Student: A loop proline, with arginines close by on either side, marks this site on the target, a carboxyltransferase domain-containing protein.

The target sequence is: MEAAAEDHTRTVIIPVCYGGELGPDLEYVATEHGLTPDEVIAIHTSGDYLVHMIGFAPGFPYLGGLSEKIATPRRPTPRLRVEAGTVGIGGKQTGVYPVSTPGGWQCIGRTPLALFRPVEDPPSLLAAGDRVRFVSISLQEYLEQKEGER

The starting minibinder is: SRYEEYYIRLEFFSFFMFIMDEGKVSIKYVMAFLNILAEENPKLKPIIEKYAKKFEKVFEENEDSDEETLIRKVMKLMQEMMEELLEELRRLQ

A model of the two together, with the target as the first chain:
């Protein structure tokens, strides 16, 4: 067994500010499942997600492993704009929008990390086979990390 | 640059996935996509505005078409637009 090929088993930590303006659907997801928003966050951050790179997709991170306890259908009316970095739930799937685009997933938070960095090689933060864990951060931490270093 | 081309392809692919998830397409979401694309790529705005008019015409001419036919025509025009935008980016380098 070629276990422990580091390129195939790494874990990427994605900080997420949940709720508020950055996750406008968090309370909806919580209500639909009889949970509090904090319980949704706890369940979502407890997941050990696998990046299922769809071979035809250039870096849209489809993640397997979402708990059925928070799986939520897409919005009946999609938003005209979901910002890059938005963390969402769509049916039994969770993921992070790599670019801004119209979108119908439930928006539960946003990461300050850039999943697509066009001047880097490779430009995508995530790769097929990566593991992902989400960690909750405050709005202040989000804003500080979003500004980054100069 | 080639990184700008990669970004353009990712924007189009993300919108393609949105259309496939929805199983339908409307002019409102096409225009939202074009607005995002123009905001992020100001130098390409003249081409994007040209295609905005072409999309409006496709929707007007296909009011009676079934969803599959409309999606196919929209996606064909999207492909044409992406190729023209990528060609323009190469020319500007």
């Amino acid at each position: 067994m070629e276990a422990a090929a580091e390129d195939h088993t790494r874990t990427v930590i994605i900080p997420v500010c949940y709720g508020g303006e950055l996750g406008p659907d968090l309370e909806y997801v919580a209500t639909e499942h009889g949970l509090t928003p904090d319980e949704v966050i706890a369940i979502h951050t407890s997941g050990d997600y696998l990046v299922h790179m769809i071979g035809f997709a250039p870096g849209f991170p489809y993640l397997g492993g979402l708990s059925e306890k928070i799986a939520t259908p897409r919005r009946p009316t999609p938003r005209l704009r979901v910002e890059a970095g938005t963390v969402g739930i769509g049916g039994k799937q969770t993921g992070v929008y790599p670019v801004s685009t119209p979108g119908g997933w439930q928006c539960i938070g946003r990461t300050p990390l850039a999943l697509f960095r066009p001047v880097e090689d490779p430009p995508s933060l995530l790769a097929a086979g990566d593991r992902v864990r989400f960690v909750s951060i405050s709005l202040q931490e989000y804003l500080e990390q979003k500004e980054g270093e100069r | 640059s080639r990184y700008e081309e990669y970004y353009i392809r990712l924007e189009f692919f993300s919108f393609f996935m949105f259309i496939m998830d929805e199983g339908k397409v409307s002019i409102k979401y096409v225009m939202a996509f074009l607005n995002i694309l123009a905001e992020e790529n100001p130098k390409l705005k003249p081409i994007i505005e040209k295609y905005a008019k072409k999309f409006e015409k496709v929707f007007e001419e296909n009011e009676d078409s079934d969803e599959e036919t409309l999606i196919r025509k929209v996606m064909k025009l999207m492909q044409e637009m992406m190729e023209e935008l990528l060609e323009e980016l190469r020319r500007l380098q």

Tutor: Every structure and binding effect here is computed from a model's assessment of the interface, and none is measured.

Student: In the binder's first helix, Tyr6 touches target Pro58, Phe116 and Pro123. Does Tyr6Asn weaken the interaction?

Tutor: No, it is predicted to tighten. Asn6 keeps only Phe116, but binder Tyr3 gains target Val119 and binder Leu10 gains target Gly59. The smaller residue may let the helix settle differently. This becomes the baseline.

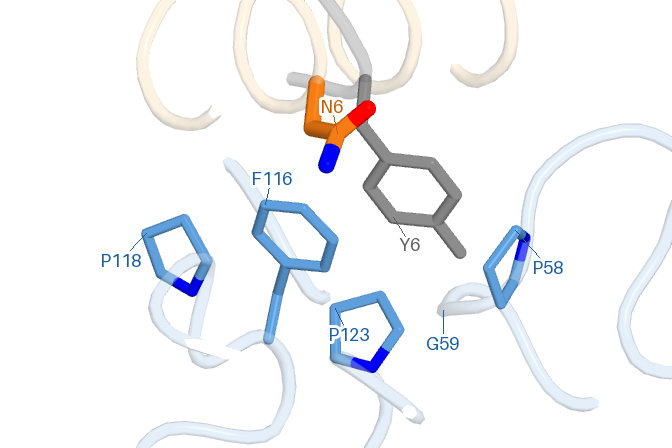
Tyr6Asn near target Pro58, Phe116 and Pro123, with the old side chain gray, the new orange and target residues blue. In every panel, a dashed line is a polar contact in that particular model; only those that persist from model to model count as bonds in the text.

Student: Binder Tyr29, in the second helix, lies against target Pro78 and Leu80 and hydrogen-bonds to the Pro78 backbone. Does Tyr29Val help or hurt?

Tutor: It hurts predicted binding badly. Val29 trades those contacts for target Pro102. Valine has no hydroxyl to donate the bond and is probably too short to replace the ring.

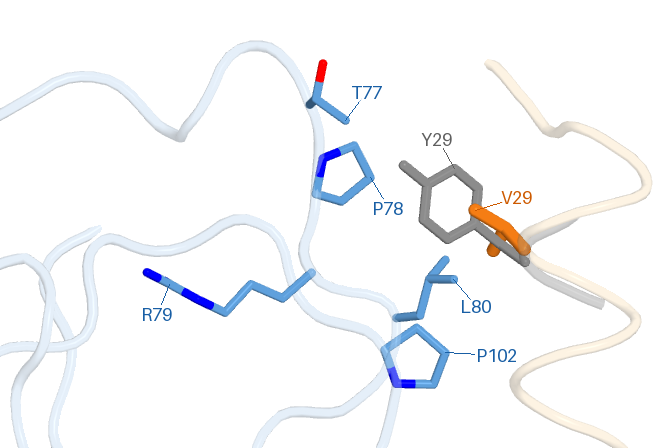
Tyr29Val beside target Pro78, Leu80 and Pro102.

Student: On the first helix, Glu11 touches target Val99 and Ser14 touches target Thr101. Would you expect Glu11Leu + Ser14Thr to loosen the hold?

Tutor: No, the modelled hold tightens. Leu11 keeps Val99, and Thr14 touches both Val99 and Thr101, although binder Asn6 and Glu40 lose contacts. More nonpolar surface around Val99 plausibly helps, but neither substitution can be credited alone. Both join the baseline.

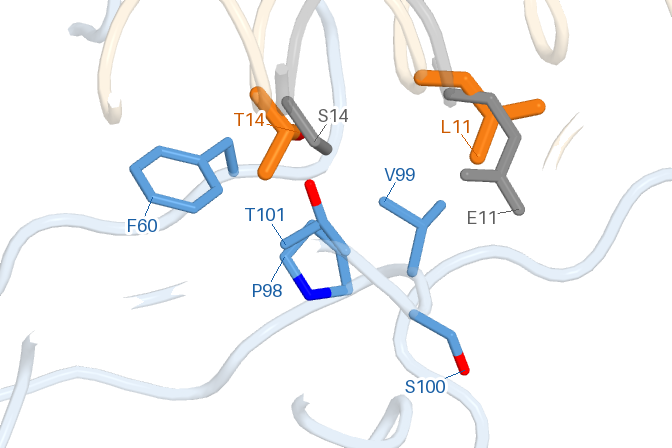
Glu11Leu + Ser14Thr beside target Val99 and Thr101.

Student: On the second helix, Ala32 rests on target Leu80, while Glu40 grazes target Arg81 and Ser100. Assume Ala32Tyr + Glu40Tyr were introduced. Is binding predicted to drop?

Tutor: Yes, sharply, and the binder cannot be placed reliably. Tyrosine may be too bulky beside Leu80, but this trial cannot separate the substitutions.

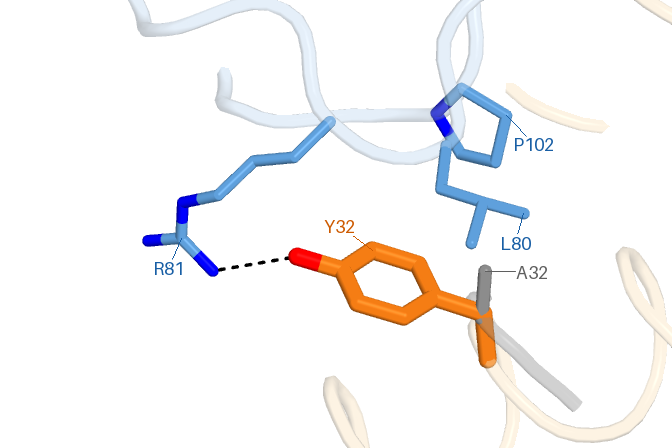
Ala32Tyr near target Leu80, Arg81 and Pro102.

Student: Binder Glu22 forms a salt bridge with target Arg74 and touches Pro78, the proline that binder Tyr29 bonds to. How does Glu22Gln + Tyr29Glu stack up against the baseline?

Tutor: Behind it in predicted binding. Both new residues only skim the target, and binder Lys28 leaves target Leu80. Binder Asp21 gains a salt bridge to Arg74, apparently too little to offset the lost grip around Pro78.

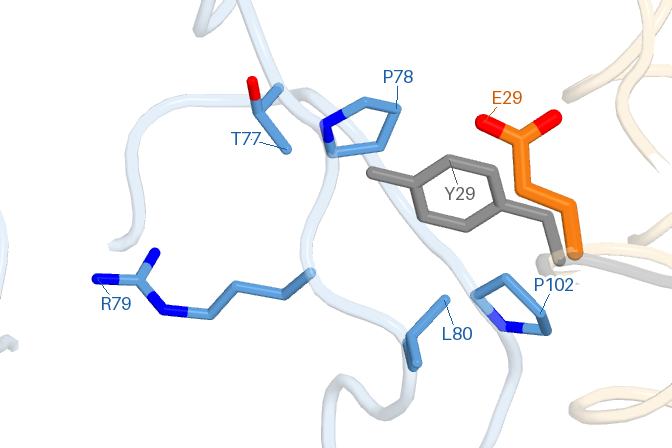
Tyr29Glu beside target Pro78, Leu80 and Pro102.

Student: On the first helix, Tyr7 touches target Val99 and Phe116, and Phe18 sits against target Pro78, Pro102 and Gly103. Does Tyr7Met + Phe18Leu weaken the interaction?

Tutor: Yes, the prediction is much weaker. Met7 touches target Phe116 and Pro118, while Leu18 keeps the same partners as phenylalanine. Aromatic faces often stack well on proline, so leucine may fit less snugly, though the contacts don't establish that.

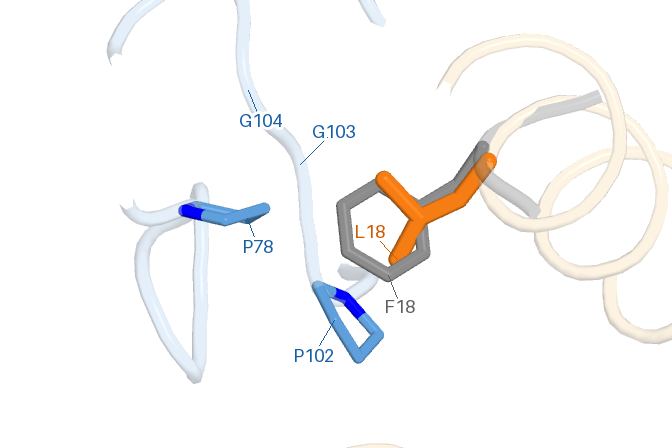
Phe18Leu among target Pro78, Pro102 and Gly103.

Student: Glu39, in the binder's second helix, forms a salt bridge with target Arg81. Does Glu39Leu help or hurt?

Tutor: Neither, by the prediction, so the baseline stays. Leu39 makes no lasting contact, but binder Glu40 pairs with Arg81, perhaps compensating. Binder Phe13 also gains target Ile54.

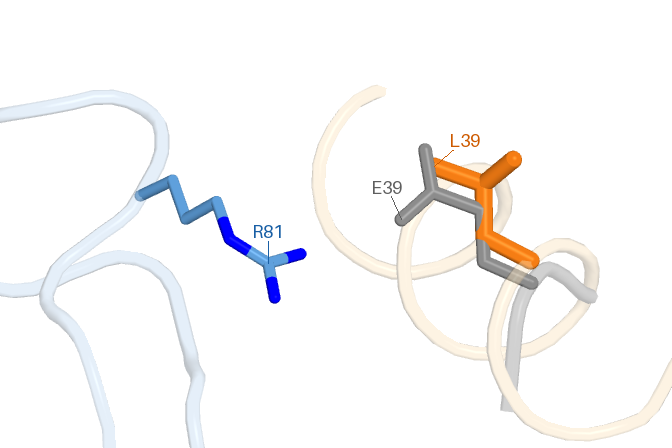
Glu39Leu near target Arg81.

Student: Binder Tyr29 and Ala32 both touch target Leu80, with the tyrosine also bonded to Pro78. Would you expect Tyr29Phe + Ala32Phe to loosen the hold?

Tutor: Yes, the computed hold loosens greatly, leaving no trustworthy bound arrangement. Phe29 lacks the hydrogen-bonding hydroxyl, and Phe32 might crowd Leu80. Either could be responsible.

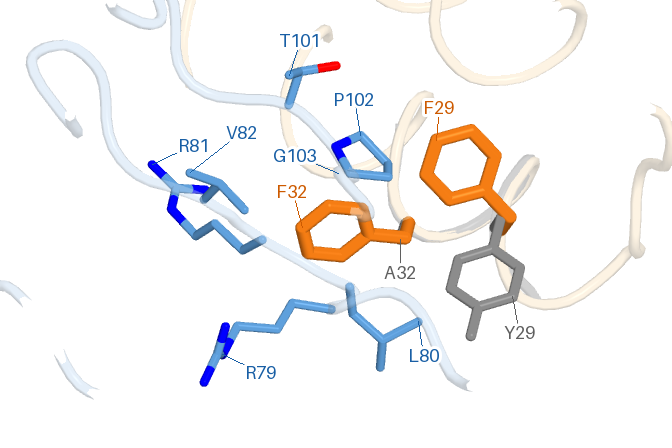
Tyr29Phe + Ala32Phe, overlaid on the earlier design's pose, near target Leu80, Arg81 and Pro102.

Student: Binder Phe13 touches target Phe56 and Ala57, while Met81, in the binder's fourth helix, has no regular target partner. With Phe13Gly + Met81Ile, is binding predicted to drop?

Tutor: No, it's predicted to stay level, and neither is kept. Gly13 only brushes Phe56, and Ile81 stays unengaged. Binder Phe16 picks up Phe56, while Leu10 and Asn6 gain target Pro58 and Phe116 respectively, possibly making up for the missing ring.

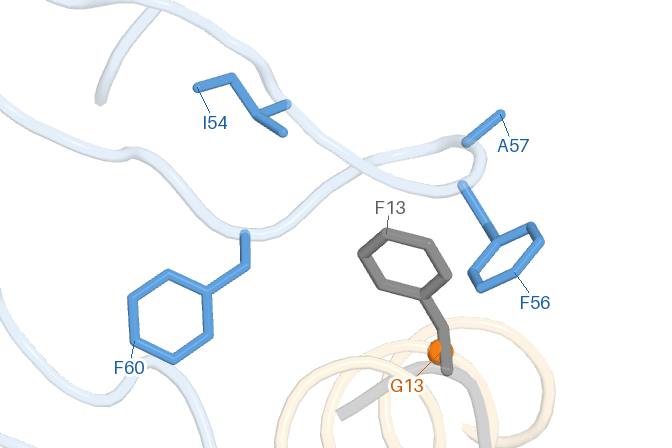
Phe13Gly near target Ile54, Phe56 and Ala57.

Student: Binder Phe18 lies against target Pro78, Pro102 and Gly103, and binder Glu22 pairs with target Arg74. How does Phe18Val + Glu22Gln compare with the baseline?

Tutor: It is predicted to fall behind. Val18 makes only glancing contacts. Gln22 keeps Pro78, and the salt bridge passes to binder Asp21. Valine probably underfills the space by the prolines, though its effect isn't isolated.

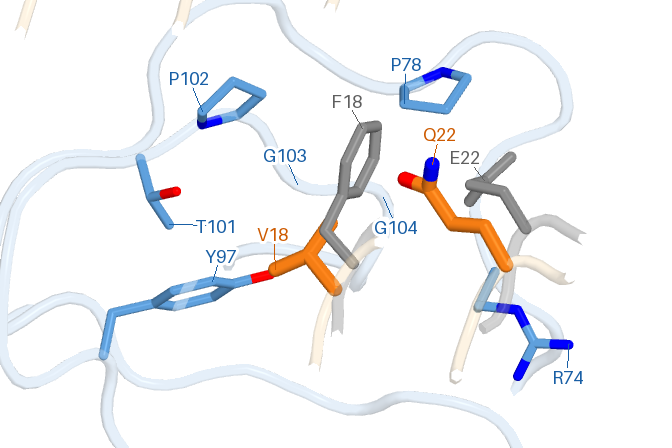
Phe18Val + Glu22Gln near target Arg74, Pro78 and Pro102.

Student: Binder Leu11 touches target Val99, and Glu22 spans target Arg74 and Pro78. Does Leu11Ile + Glu22Asp weaken the interaction?

Tutor: Yes, in the model it does. Ile11 keeps Val99 and adds target Thr101, but Asp22 loses the salt bridge and scarcely reaches Pro78. The charge is unchanged, so shorter reach may matter, as may isoleucine's lower preference for helices.

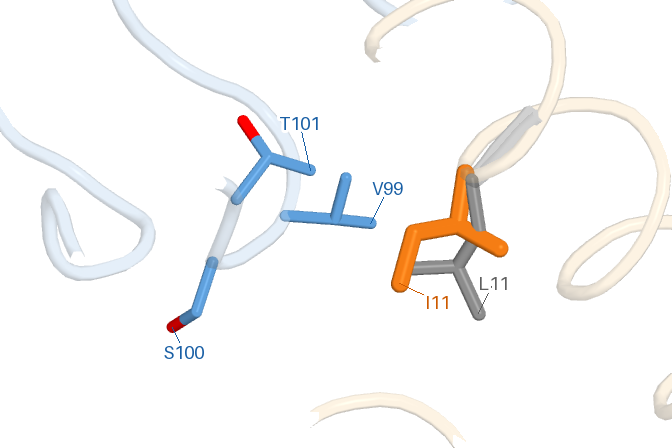
Leu11Ile beside target Val99 and Thr101.

Student: The binder's Phe18 and Tyr29 rings both meet target Pro78. Does Phe18Met + Tyr29Glu help or hurt?

Tutor: It is predicted to hurt a great deal. Met18 shifts to target Tyr97, and Glu29 touches Pro78 without the hydrogen bond. Binder Glu22 turns to the target's Gly104 backbone, leaving Arg74 to binder Asp21. Losing both rings likely undoes the fit around the proline.

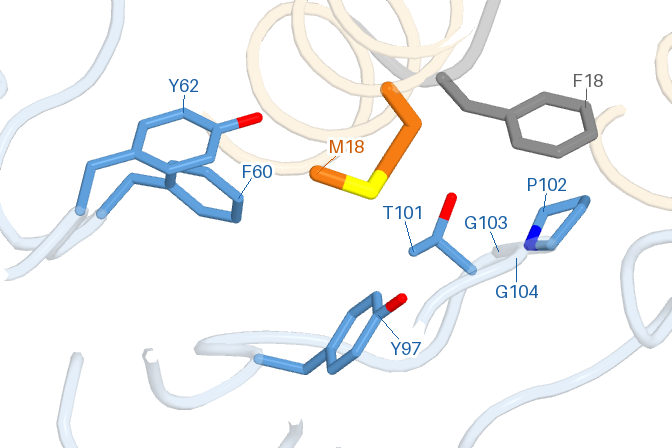
Phe18Met near target Tyr97, Pro102 and Gly103.

Student: Binder Asn6 now just grazes target Phe116, while Tyr7 rests on that residue and target Val99. Would you expect Asn6Gly + Tyr7Gln to loosen the hold?

Tutor: No, the expected hold is about the same, and the baseline stands. Both new residues only brush Phe116, suggesting that the Tyr7 ring is dispensable here.

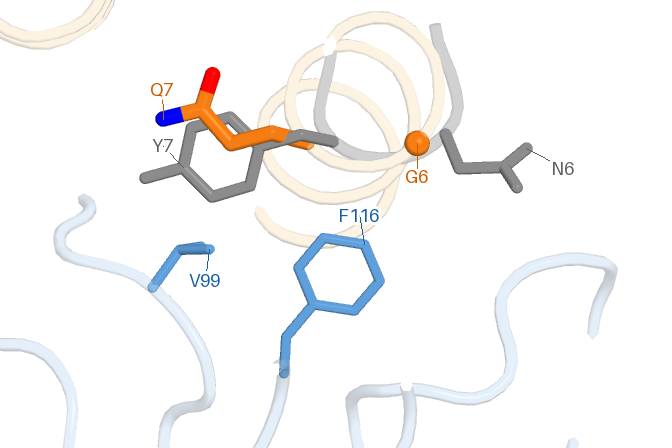
Asn6Gly + Tyr7Gln near target Val99 and Phe116.

Student: Binder Asp21 has a backbone hydrogen bond with target Arg74, and Ile36, on the second helix, nestles against target Arg81, Ser100 and Thr101. Assume Asp21Thr + Ile36Tyr were introduced. Is binding predicted to drop?

Tutor: Yes, steeply, with no dependable structure to inspect. Tyrosine might overfill the space that isoleucine occupies, but Thr21 could also contribute.

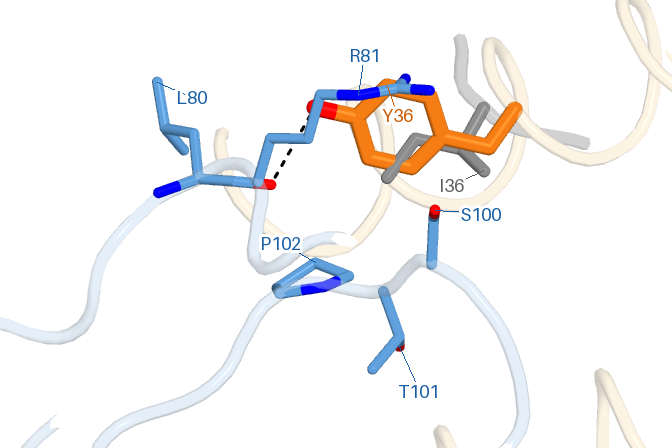
Ile36Tyr near target Arg81, Ser100 and Thr101.

Student: With binder Tyr7 on target Val99 and Phe116, and Glu39 paired with target Arg81, how does Tyr7Phe + Glu39Arg stack up?

Tutor: Far behind the baseline in predicted binding, and its placement is uncertain. Other substitutions at both positions are tolerated, so lost contacts alone don't explain this. Repulsion between Arg39 and Arg81 is one possibility.

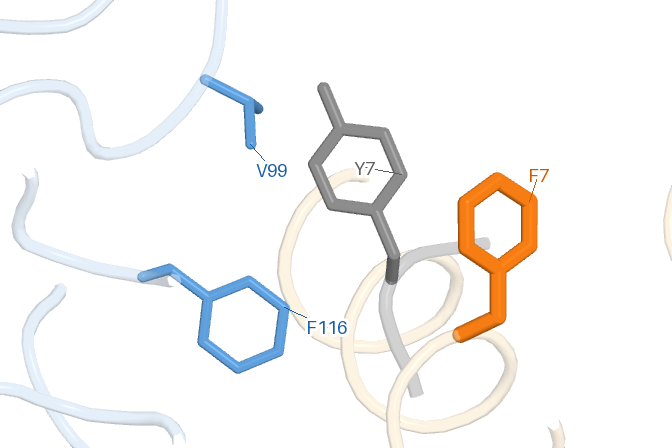
Tyr7Phe beside target Val99 and Phe116.

Student: Binder Glu22 engages target Arg74 and Pro78, whereas Glu68, in the fourth helix, has no consistent target contact. Does Glu22Trp + Glu68Ala weaken the interaction?

Tutor: No, it is predicted to tighten, and both are kept. Trp22 gives up the salt bridge but lies against Pro78. Binder Phe13 exchanges target Ala57 for Ile54 and Gly55, and binder Met17 also gains Ile54. A broad ring on the proline may outweigh the lost charge pair, though Ala68 could play a part.

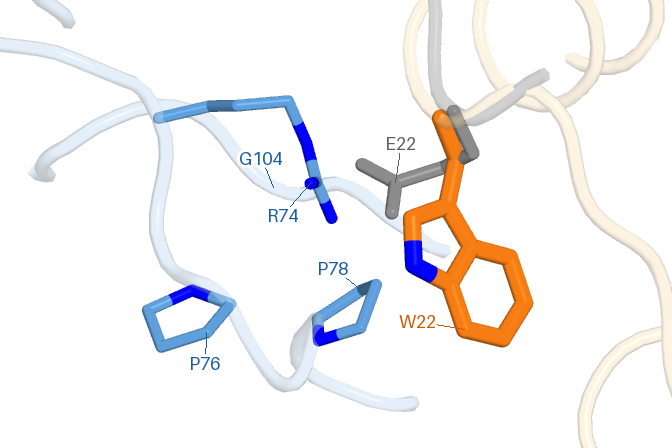
Glu22Trp beside target Arg74, Pro76 and Pro78.

Student: Which design comes out best overall?

Tutor: The one carrying Tyr6Asn + Glu11Leu + Ser14Thr + Glu22Trp + Glu68Ala. Its predicted binding is far better than the starting design's, and its interface is modelled with confidence.

Its sequence is: SRYEENYIRLLFFTFFMFIMDWGKVSIKYVMAFLNILAEENPKLKPIIEKYAKKFEKVFEENEDSDEATLIRKVMKLMQEMMEELLEELRRLQ

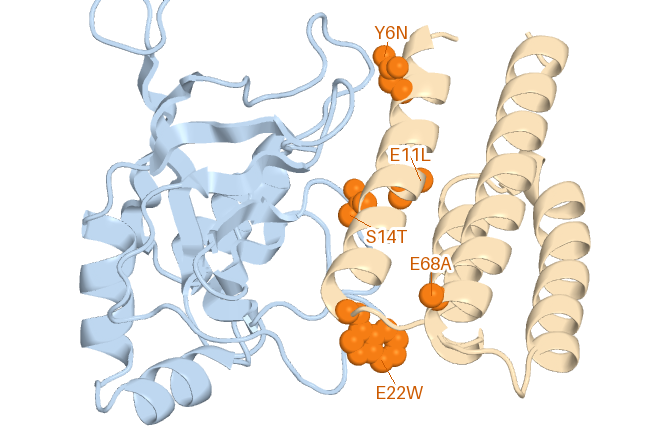
The final complex, with the target pale blue, the binder pale orange and side chains that differ from the start as orange spheres.

Student: What does this target want from a binder?

Tutor: The predictions favor aromatic side chains around target Pro78 and Pro102. The clearest case is binder Tyr29, which combines ring contact with a hydrogen bond to the target backbone. Phe18 and Trp22 have support from paired substitutions. Along the first helix, the predictions also favor Leu11 with Thr14 against target Val99 and Thr101, and asparagine over tyrosine at position 6. In the final model, binder Asp21 and Glu39 pair with target Arg74 and Arg81, although the Glu39 bridge appears replaceable, as do the binder's rings at 7 and 13.

They argue against smaller, nonaromatic residues at binder positions 18 and 29. More tentatively, since these substitutions come in pairs, they disfavor aspartate or glutamine at 22, bulky rings in place of Ala32 or Ile36, and a positive charge facing target Arg81.